Nanobody edits against a Francisella helix-turn-helix domain-containing protein

Target, a Francisella helix-turn-helix domain-containing protein (possibly a single domain of it): MKSKTQMILEHLQRGDTLSTWEAIQLYKSTRLPAVVKVLSNRGYQIENISPSKNRFGVYRLIKSKNNQTQH

Starting nanobody (VHH): QVKLQQSGGGLVQPGGSLRLSCAASESITGPNIMGWYRQAPGNQRELVATITDGGDTTYADSVKGRFTISRDNAKNTVYLQMNNLEPGDTAVYYCNLLRFPSVPTVQRYWGQGTQVTVSS

The two are predicted to dock like this:
């Protein structure tokens, strides 16, 4: 059974953005910034593109050779 | 309900240029992100470029330096200027709008798609 972290990674790898609210609705993850930090520590480059970063996050995976070839 | 109408696209030779346009059916107020995604057959959808209501931009590494996103808020329109096109840019390009009418709510809208083909 896939973890919430793995499901969120796969969402971002599809090329879709993921907002804080959508992570709750889709994956029951109330701690998206913490998941993003975990993924960043694993070497994924994830950018917050929110127009209001102090109020909510909107994350996207930066596709690069390192991100694609690491897994 | 916002409708996104795309225009531009078509067939172009490598090294050529195209400009895509996407007009929203109504004024887009408040925090929002407009942008462009693309999908080639057999591939997952890829973010190409985004621009916030405040003008902050994001680009995929594969298009940096060749593509420029811009917006005209008075016309509710976002543009993608694509220069030095390569066969790998061949895809259906989709306009996207994310609106944030109240935290934490998000509304997502997609345009109908427009084909870009780069072939000699």

Residues are numbered sequentially along each chain, not by an antibody scheme. The site includes a largely nonpolar patch of target I49, P51, F56 and V58, covered by binder P31 and I33 in CDR1, T52 and T58 in CDR2, and F100 and V103 in CDR3. Further along, CDR3 meets target T17 and the helix carrying W21 and E22. In the binder's framework, Q44 and L47 rest on target R14 and R60, and R45 forms a salt bridge with target D16.

The structures are modelled, and every effect on binding is a prediction drawn from the modelled interface, with nothing measured. Each mutant is made from, and compared with, the best design so far.

Mutant 1. V103->D replaces a CDR3 valine that lies against target R55 and F56. The calculation disfavors it. No reliable binding mode emerges, so any attraction to R55 probably fails to offset placing a charge beside the F56 ring.

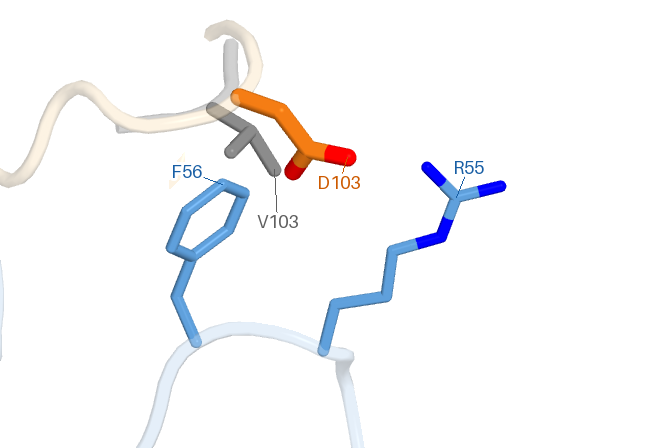
V103->D is shown with the old side chain gray, the new one orange, and target R55 and F56 blue. In every panel, a dashed line is a polar contact in that particular model; the discussion ignores those that don't recur across predictions.

Mutant 2. F100->G removes the CDR3 ring that covers target P51, F56 and V58. This edit is disfavored, and the binder's placement becomes uncertain. Glycine likely leaves the nonpolar patch uncovered and loosens the loop.

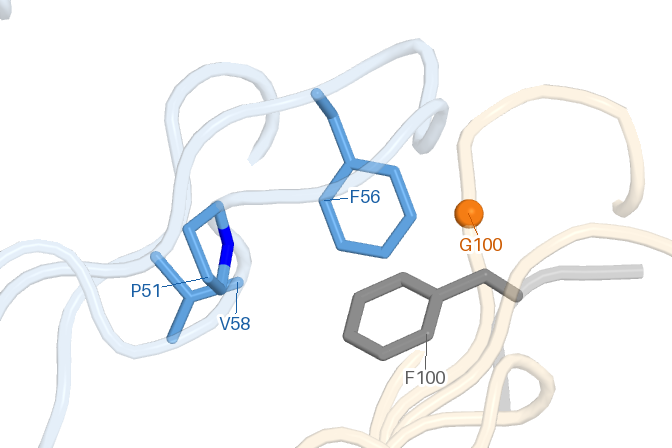
F100->G is shown with target P51, F56 and V58.

Mutant 3. F100->V shrinks the same side chain, while R108->S replaces a CDR3 arginine that hydrogen-bonds to target T17 and forms a salt bridge with E22. The pair is disfavored. No dependable complex is predicted; both replacements may be too short to reach their partners, but their effects cannot be separated.

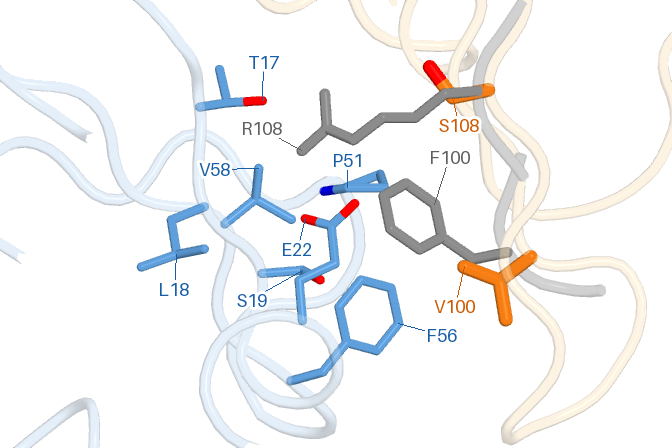
F100->V and R108->S are laid onto the earlier design's pose, near target T17, E22, P51, F56 and V58.

Mutant 4. T58->Q lengthens a CDR2 residue that sits against target I49. The calculation disfavors the change and leaves the new contacts unresolved. Compact threonine may fit beside I49 better than a long, flexible amide.

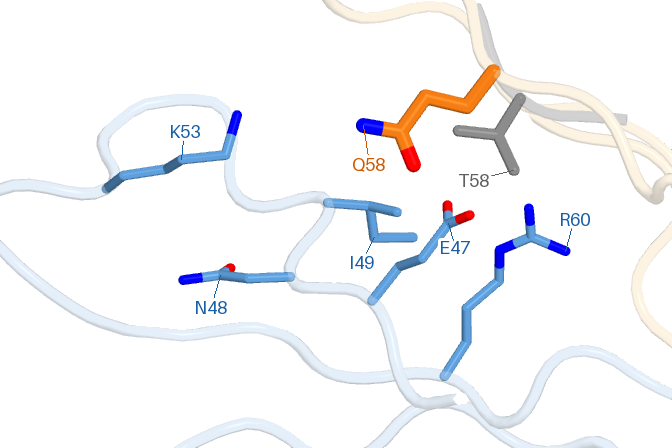
T58->Q appears among target residues including E47, I49 and R60.

Mutant 5. P104->R replaces the CDR3 proline resting on target W21. The mutant is favored, and R104 is carried forward. Arginine keeps the W21 contact and adds a hydrogen bond to it through the binder's backbone. The gain may combine a backbone freed from proline's ring with a long, cationic side chain suited to tryptophan.

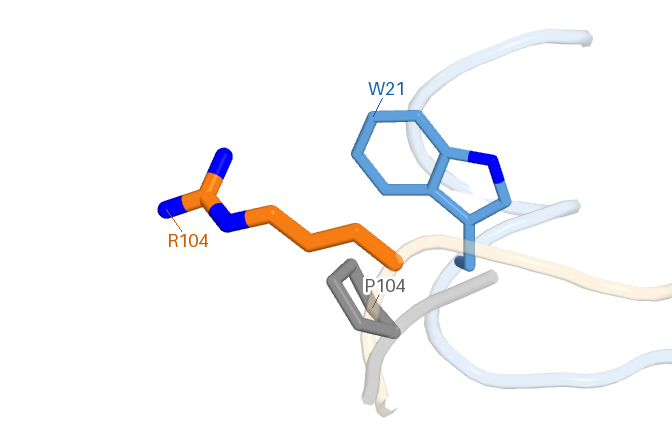
P104->R is shown beside target W21.

Mutant 6. T58->Q is made again in the R104 design, where threonine touches target R60 as well as I49. Here it is strongly disfavored, with no settled placement of the binder. The apparent mismatch in shape persists despite the improved CDR3.

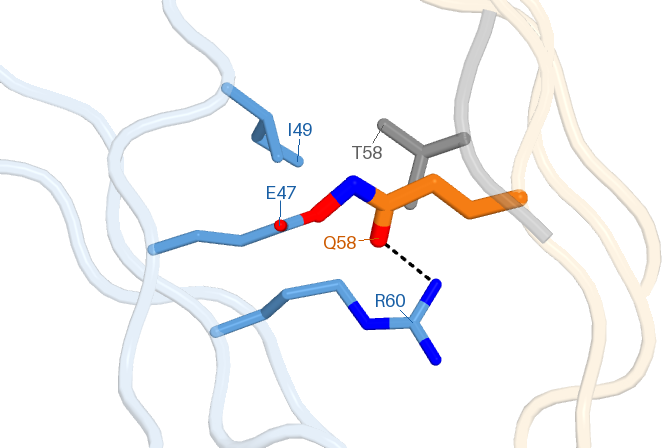
T58->Q is shown with target E47, I49 and R60.

Mutant 7. R104->F puts an aromatic ring where arginine lies against target W21 and makes its backbone hydrogen bond. The calculation strongly disfavors it, and its contacts cannot be assigned. Phenylalanine offers the same backbone groups, which suggests that arginine's side chain matters beyond simply displacing proline.

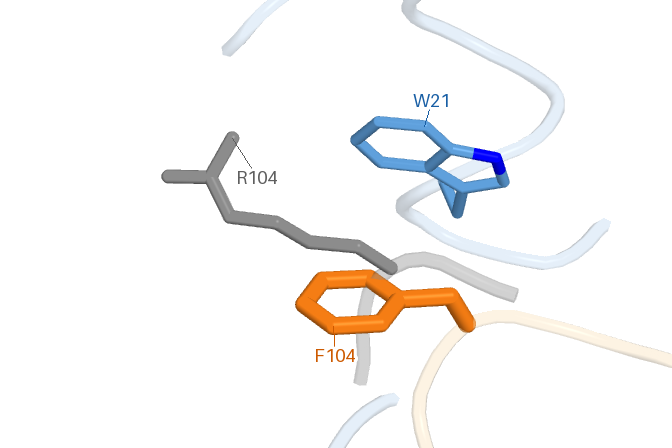
R104->F is drawn next to target W21.

Mutant 8. L98->M changes a CDR3 residue that grazes target T17 and V58, and F100->T removes the ring over P51, F56 and V58. Together they are disfavored. M98 now packs against target V58, but T100 retains only F56. Methionine's closer contact apparently does not make up for the lost aromatic coverage.

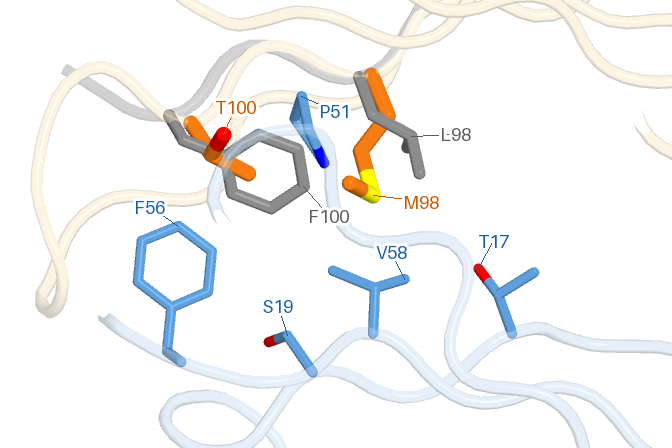
L98->M and F100->T appear with target T17, S19, P51, F56 and V58.

Mutant 9. T105->Y enlarges a CDR3 residue in marginal contact with target W21. The calculation disfavors this edit. Tyrosine also only brushes W21, so the contacts do not explain the loss; its bulk may disturb the loop.

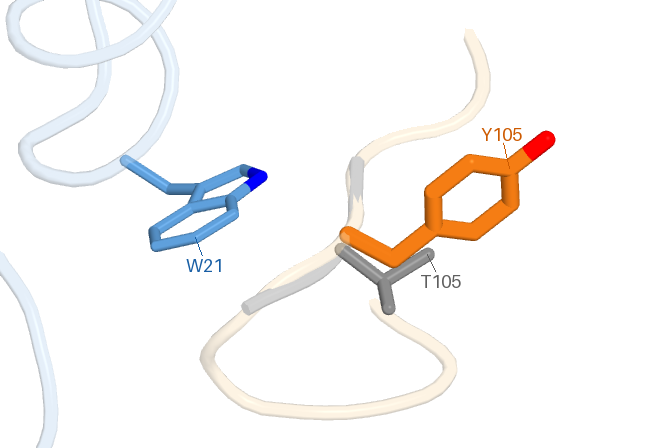
T105->Y is shown near target W21.

Mutant 10. V103->F places a larger nonpolar side chain where valine meets target R55 and F56. It is strongly disfavored, and the complex is poorly defined. Taken with the aspartate result, this suggests that the position needs both small size and nonpolar character.

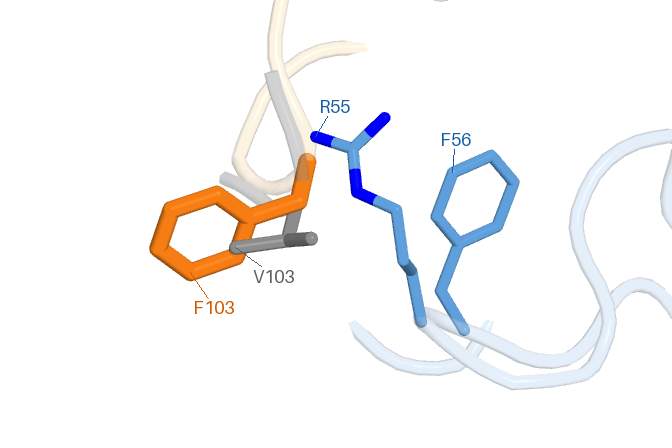
V103->F is drawn with target R55 and F56.

Mutant 11. I33->W changes the CDR1 isoleucine seated among target I49, P51 and V58. The calculation strongly disfavors the mutant and finds no convincing way to seat it. The indole is probably too large for the space that isoleucine fills.

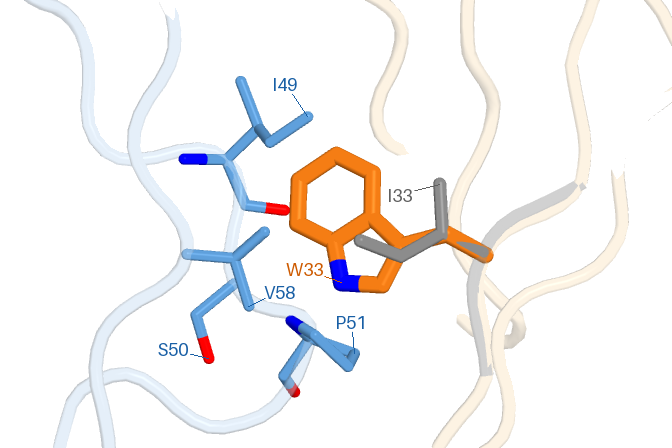
I33->W is laid onto the earlier design's pose, beside target I49, S50, P51 and V58.

Mutant 12. V103->D and R108->D put acids in place of the valine on target R55 and F56 and the arginine bonded to T17 and E22. The combination is strongly disfavored, with no trustworthy contacts to inspect. V103->D is disfavored alone in the starting design, and D108 may add repulsion from target E22.

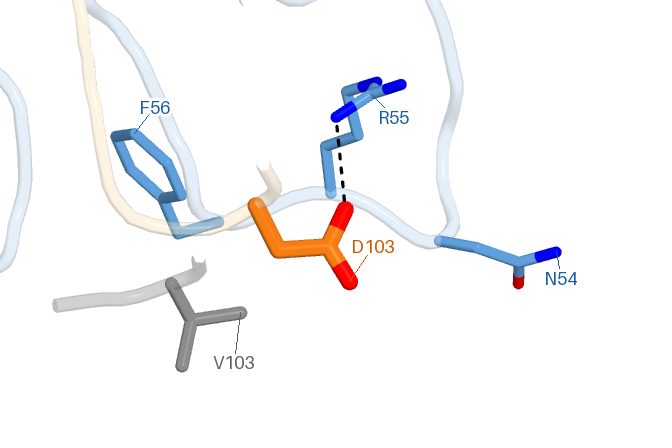
The V103->D edit is shown with target N54, R55 and F56.

Mutant 13. S102->T alters a CDR3 residue with no consistent target contact, and V106->T adds a hydroxyl where valine rests on target E22. The calculation strongly disfavors the pair. T102 still lacks a steady partner, while T106 touches and hydrogen-bonds to target S19. Binder P31, L98 and T105 gain contacts with target R55, V58 and W21, respectively, but V103 leaves target R55 and F56, and R104 loses its hydrogen bond to W21. CDR3 seems to shift, giving up more than it gains; neither edit can be singled out.

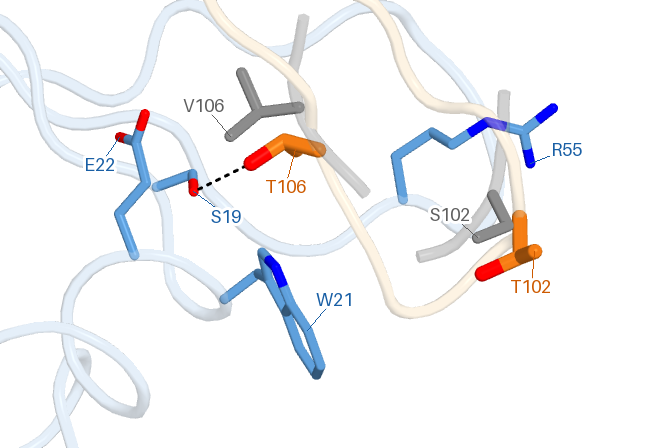
S102->T and V106->T appear with target S19, W21, E22 and R55.

Mutant 14. F100->W enlarges the ring on target P51, F56 and V58, while V103->D introduces a charge beside R55 and F56. This mutant is strongly disfavored, and its binding mode is unclear. The aspartate could account for the loss, so tryptophan's own effect remains unknown.

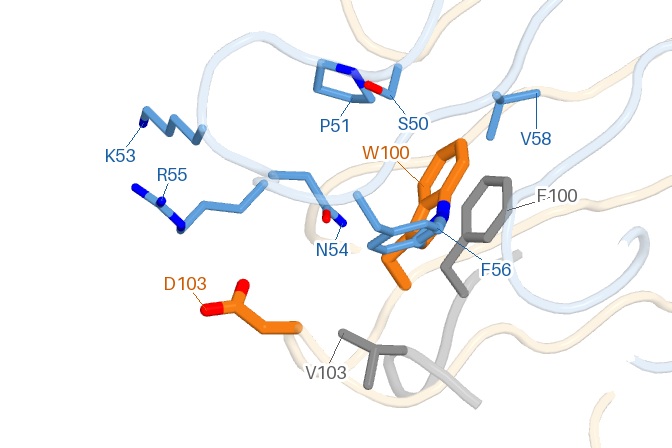
F100->W and V103->D are drawn among target residues including P51, R55, F56 and V58.

Mutant 15. T58->I replaces the threonine against target I49 and R60, and R104->K replaces the arginine on W21. The calculation strongly disfavors them and gives no reliable arrangement. Keeping branching at 58 and positive charge at 104 appears insufficient; threonine's size or hydroxyl, arginine's guanidinium, or both residues may matter.

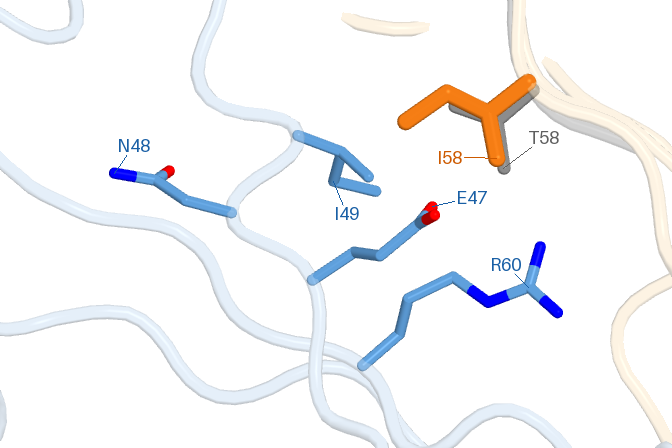
The T58->I edit is shown with target E47, N48, I49 and R60.

Mutant 16. T105->A trims the CDR3 threonine that skims target W21. The edit is favored, and A105 joins R104 in the best design so far. Contact with W21 stays marginal and does not explain the gain. Given the tyrosine result, a small side chain may let the loop settle more easily.

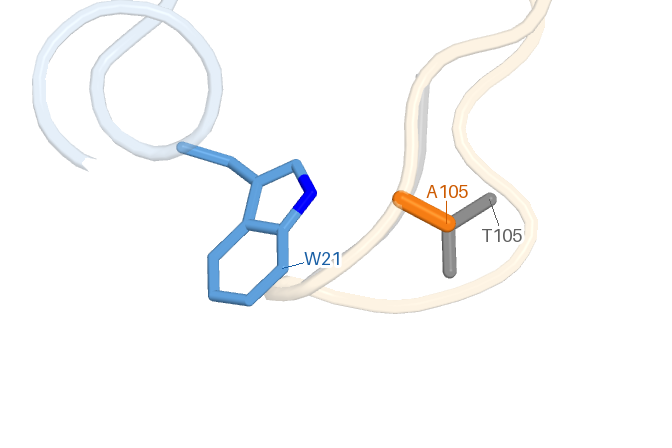
T105->A is shown near target W21.

Mutant 17. Y59->R changes a CDR2 residue lightly touching target R60, and F100->E replaces the ring on P51, F56 and V58. The pair is strongly disfavored, leaving the binder's position undetermined. A carboxylate on the nonpolar patch is a likely cost, and R59 may also repel target R60.

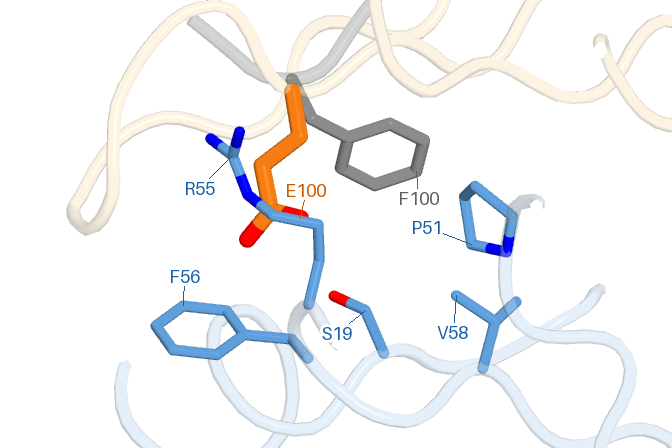
The F100->E edit appears with target S19, P51, R55, F56 and V58.

Mutant 18. N32->F in CDR1 and D53->N in CDR2 change residues that only brush target P51. The calculation favors the pair, and both are carried forward. Each new residue remains at the fringe of P51, so direct contacts offer no explanation. The added ring or the removed charge might steady the loops, but neither is tested alone.

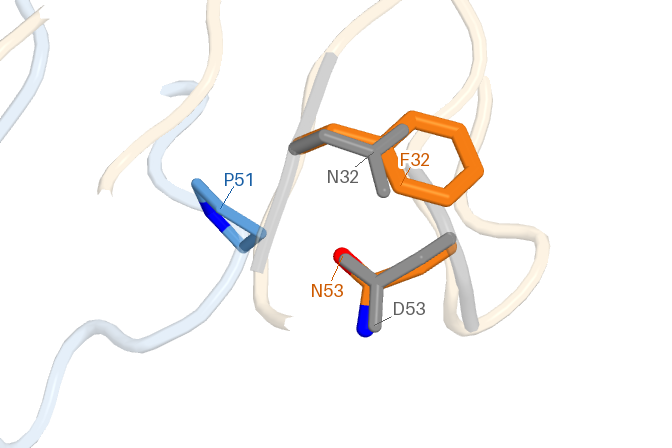
N32->F and D53->N are drawn with target P51.

Mutant 19. P31->I replaces a CDR1 proline lying against target P51. The calculation is essentially neutral, and P31 is retained. Isoleucine makes the same contact, suggesting that either nonpolar residue serves here.

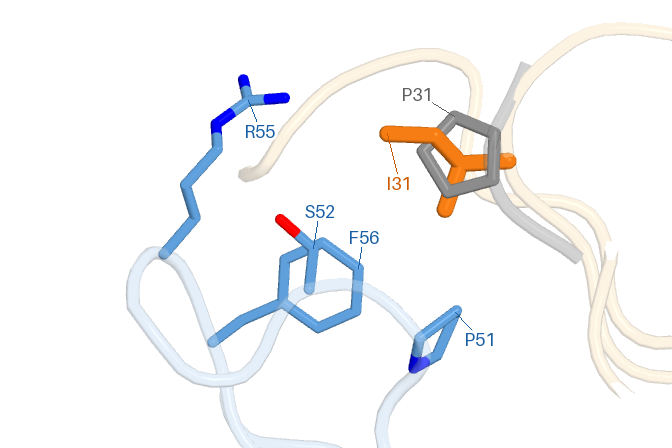
P31->I is shown with target P51, S52, R55 and F56.

The overall best design is mutant 18, which carries N32->F, D53->N, P104->R and T105->A. It is strongly favored over the starting nanobody, and its interface is predicted with confidence. Relative to the start, it adds hydrogen bonds from the backbones of binder R104 and Y59 to target W21 and R60, respectively, and T58 also reaches target R60.

Final sequence: QVKLQQSGGGLVQPGGSLRLSCAASESITGPFIMGWYRQAPGNQRELVATITNGGDTTYADSVKGRFTISRDNAKNTVYLQMNNLEPGDTAVYYCNLLRFPSVRAVQRYWGQGTQVTVSS

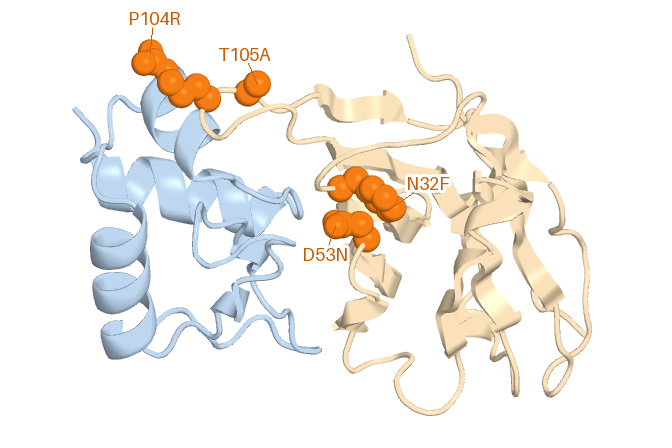
The final complex is shown with the target pale blue, the binder pale orange, and side chains that differ from the start as orange spheres.

Against this target, the predictions favor closely fitted nonpolar side chains over I49, P51, F56 and V58: isoleucine at binder position 33, phenylalanine at 100 and valine at 103, with a compact threonine at 58. Near target W21, they favor arginine at 104 followed by a small residue at 105. Binder F32 and N53 are favored as a pair, and position 31 accepts proline or isoleucine.

The favored design also keeps binder R108 paired with target T17 and E22, V106 against target E22, and framework R45 paired with target D16, although none of these is edited in isolation. The predictions argue against acids on the nonpolar patch, removing the ring at binder position 100, lengthening 58, and placing large aromatics at 33, 103, 104 or 105. They also give no reward to new contacts that come at the expense of CDR3's existing hold on the target.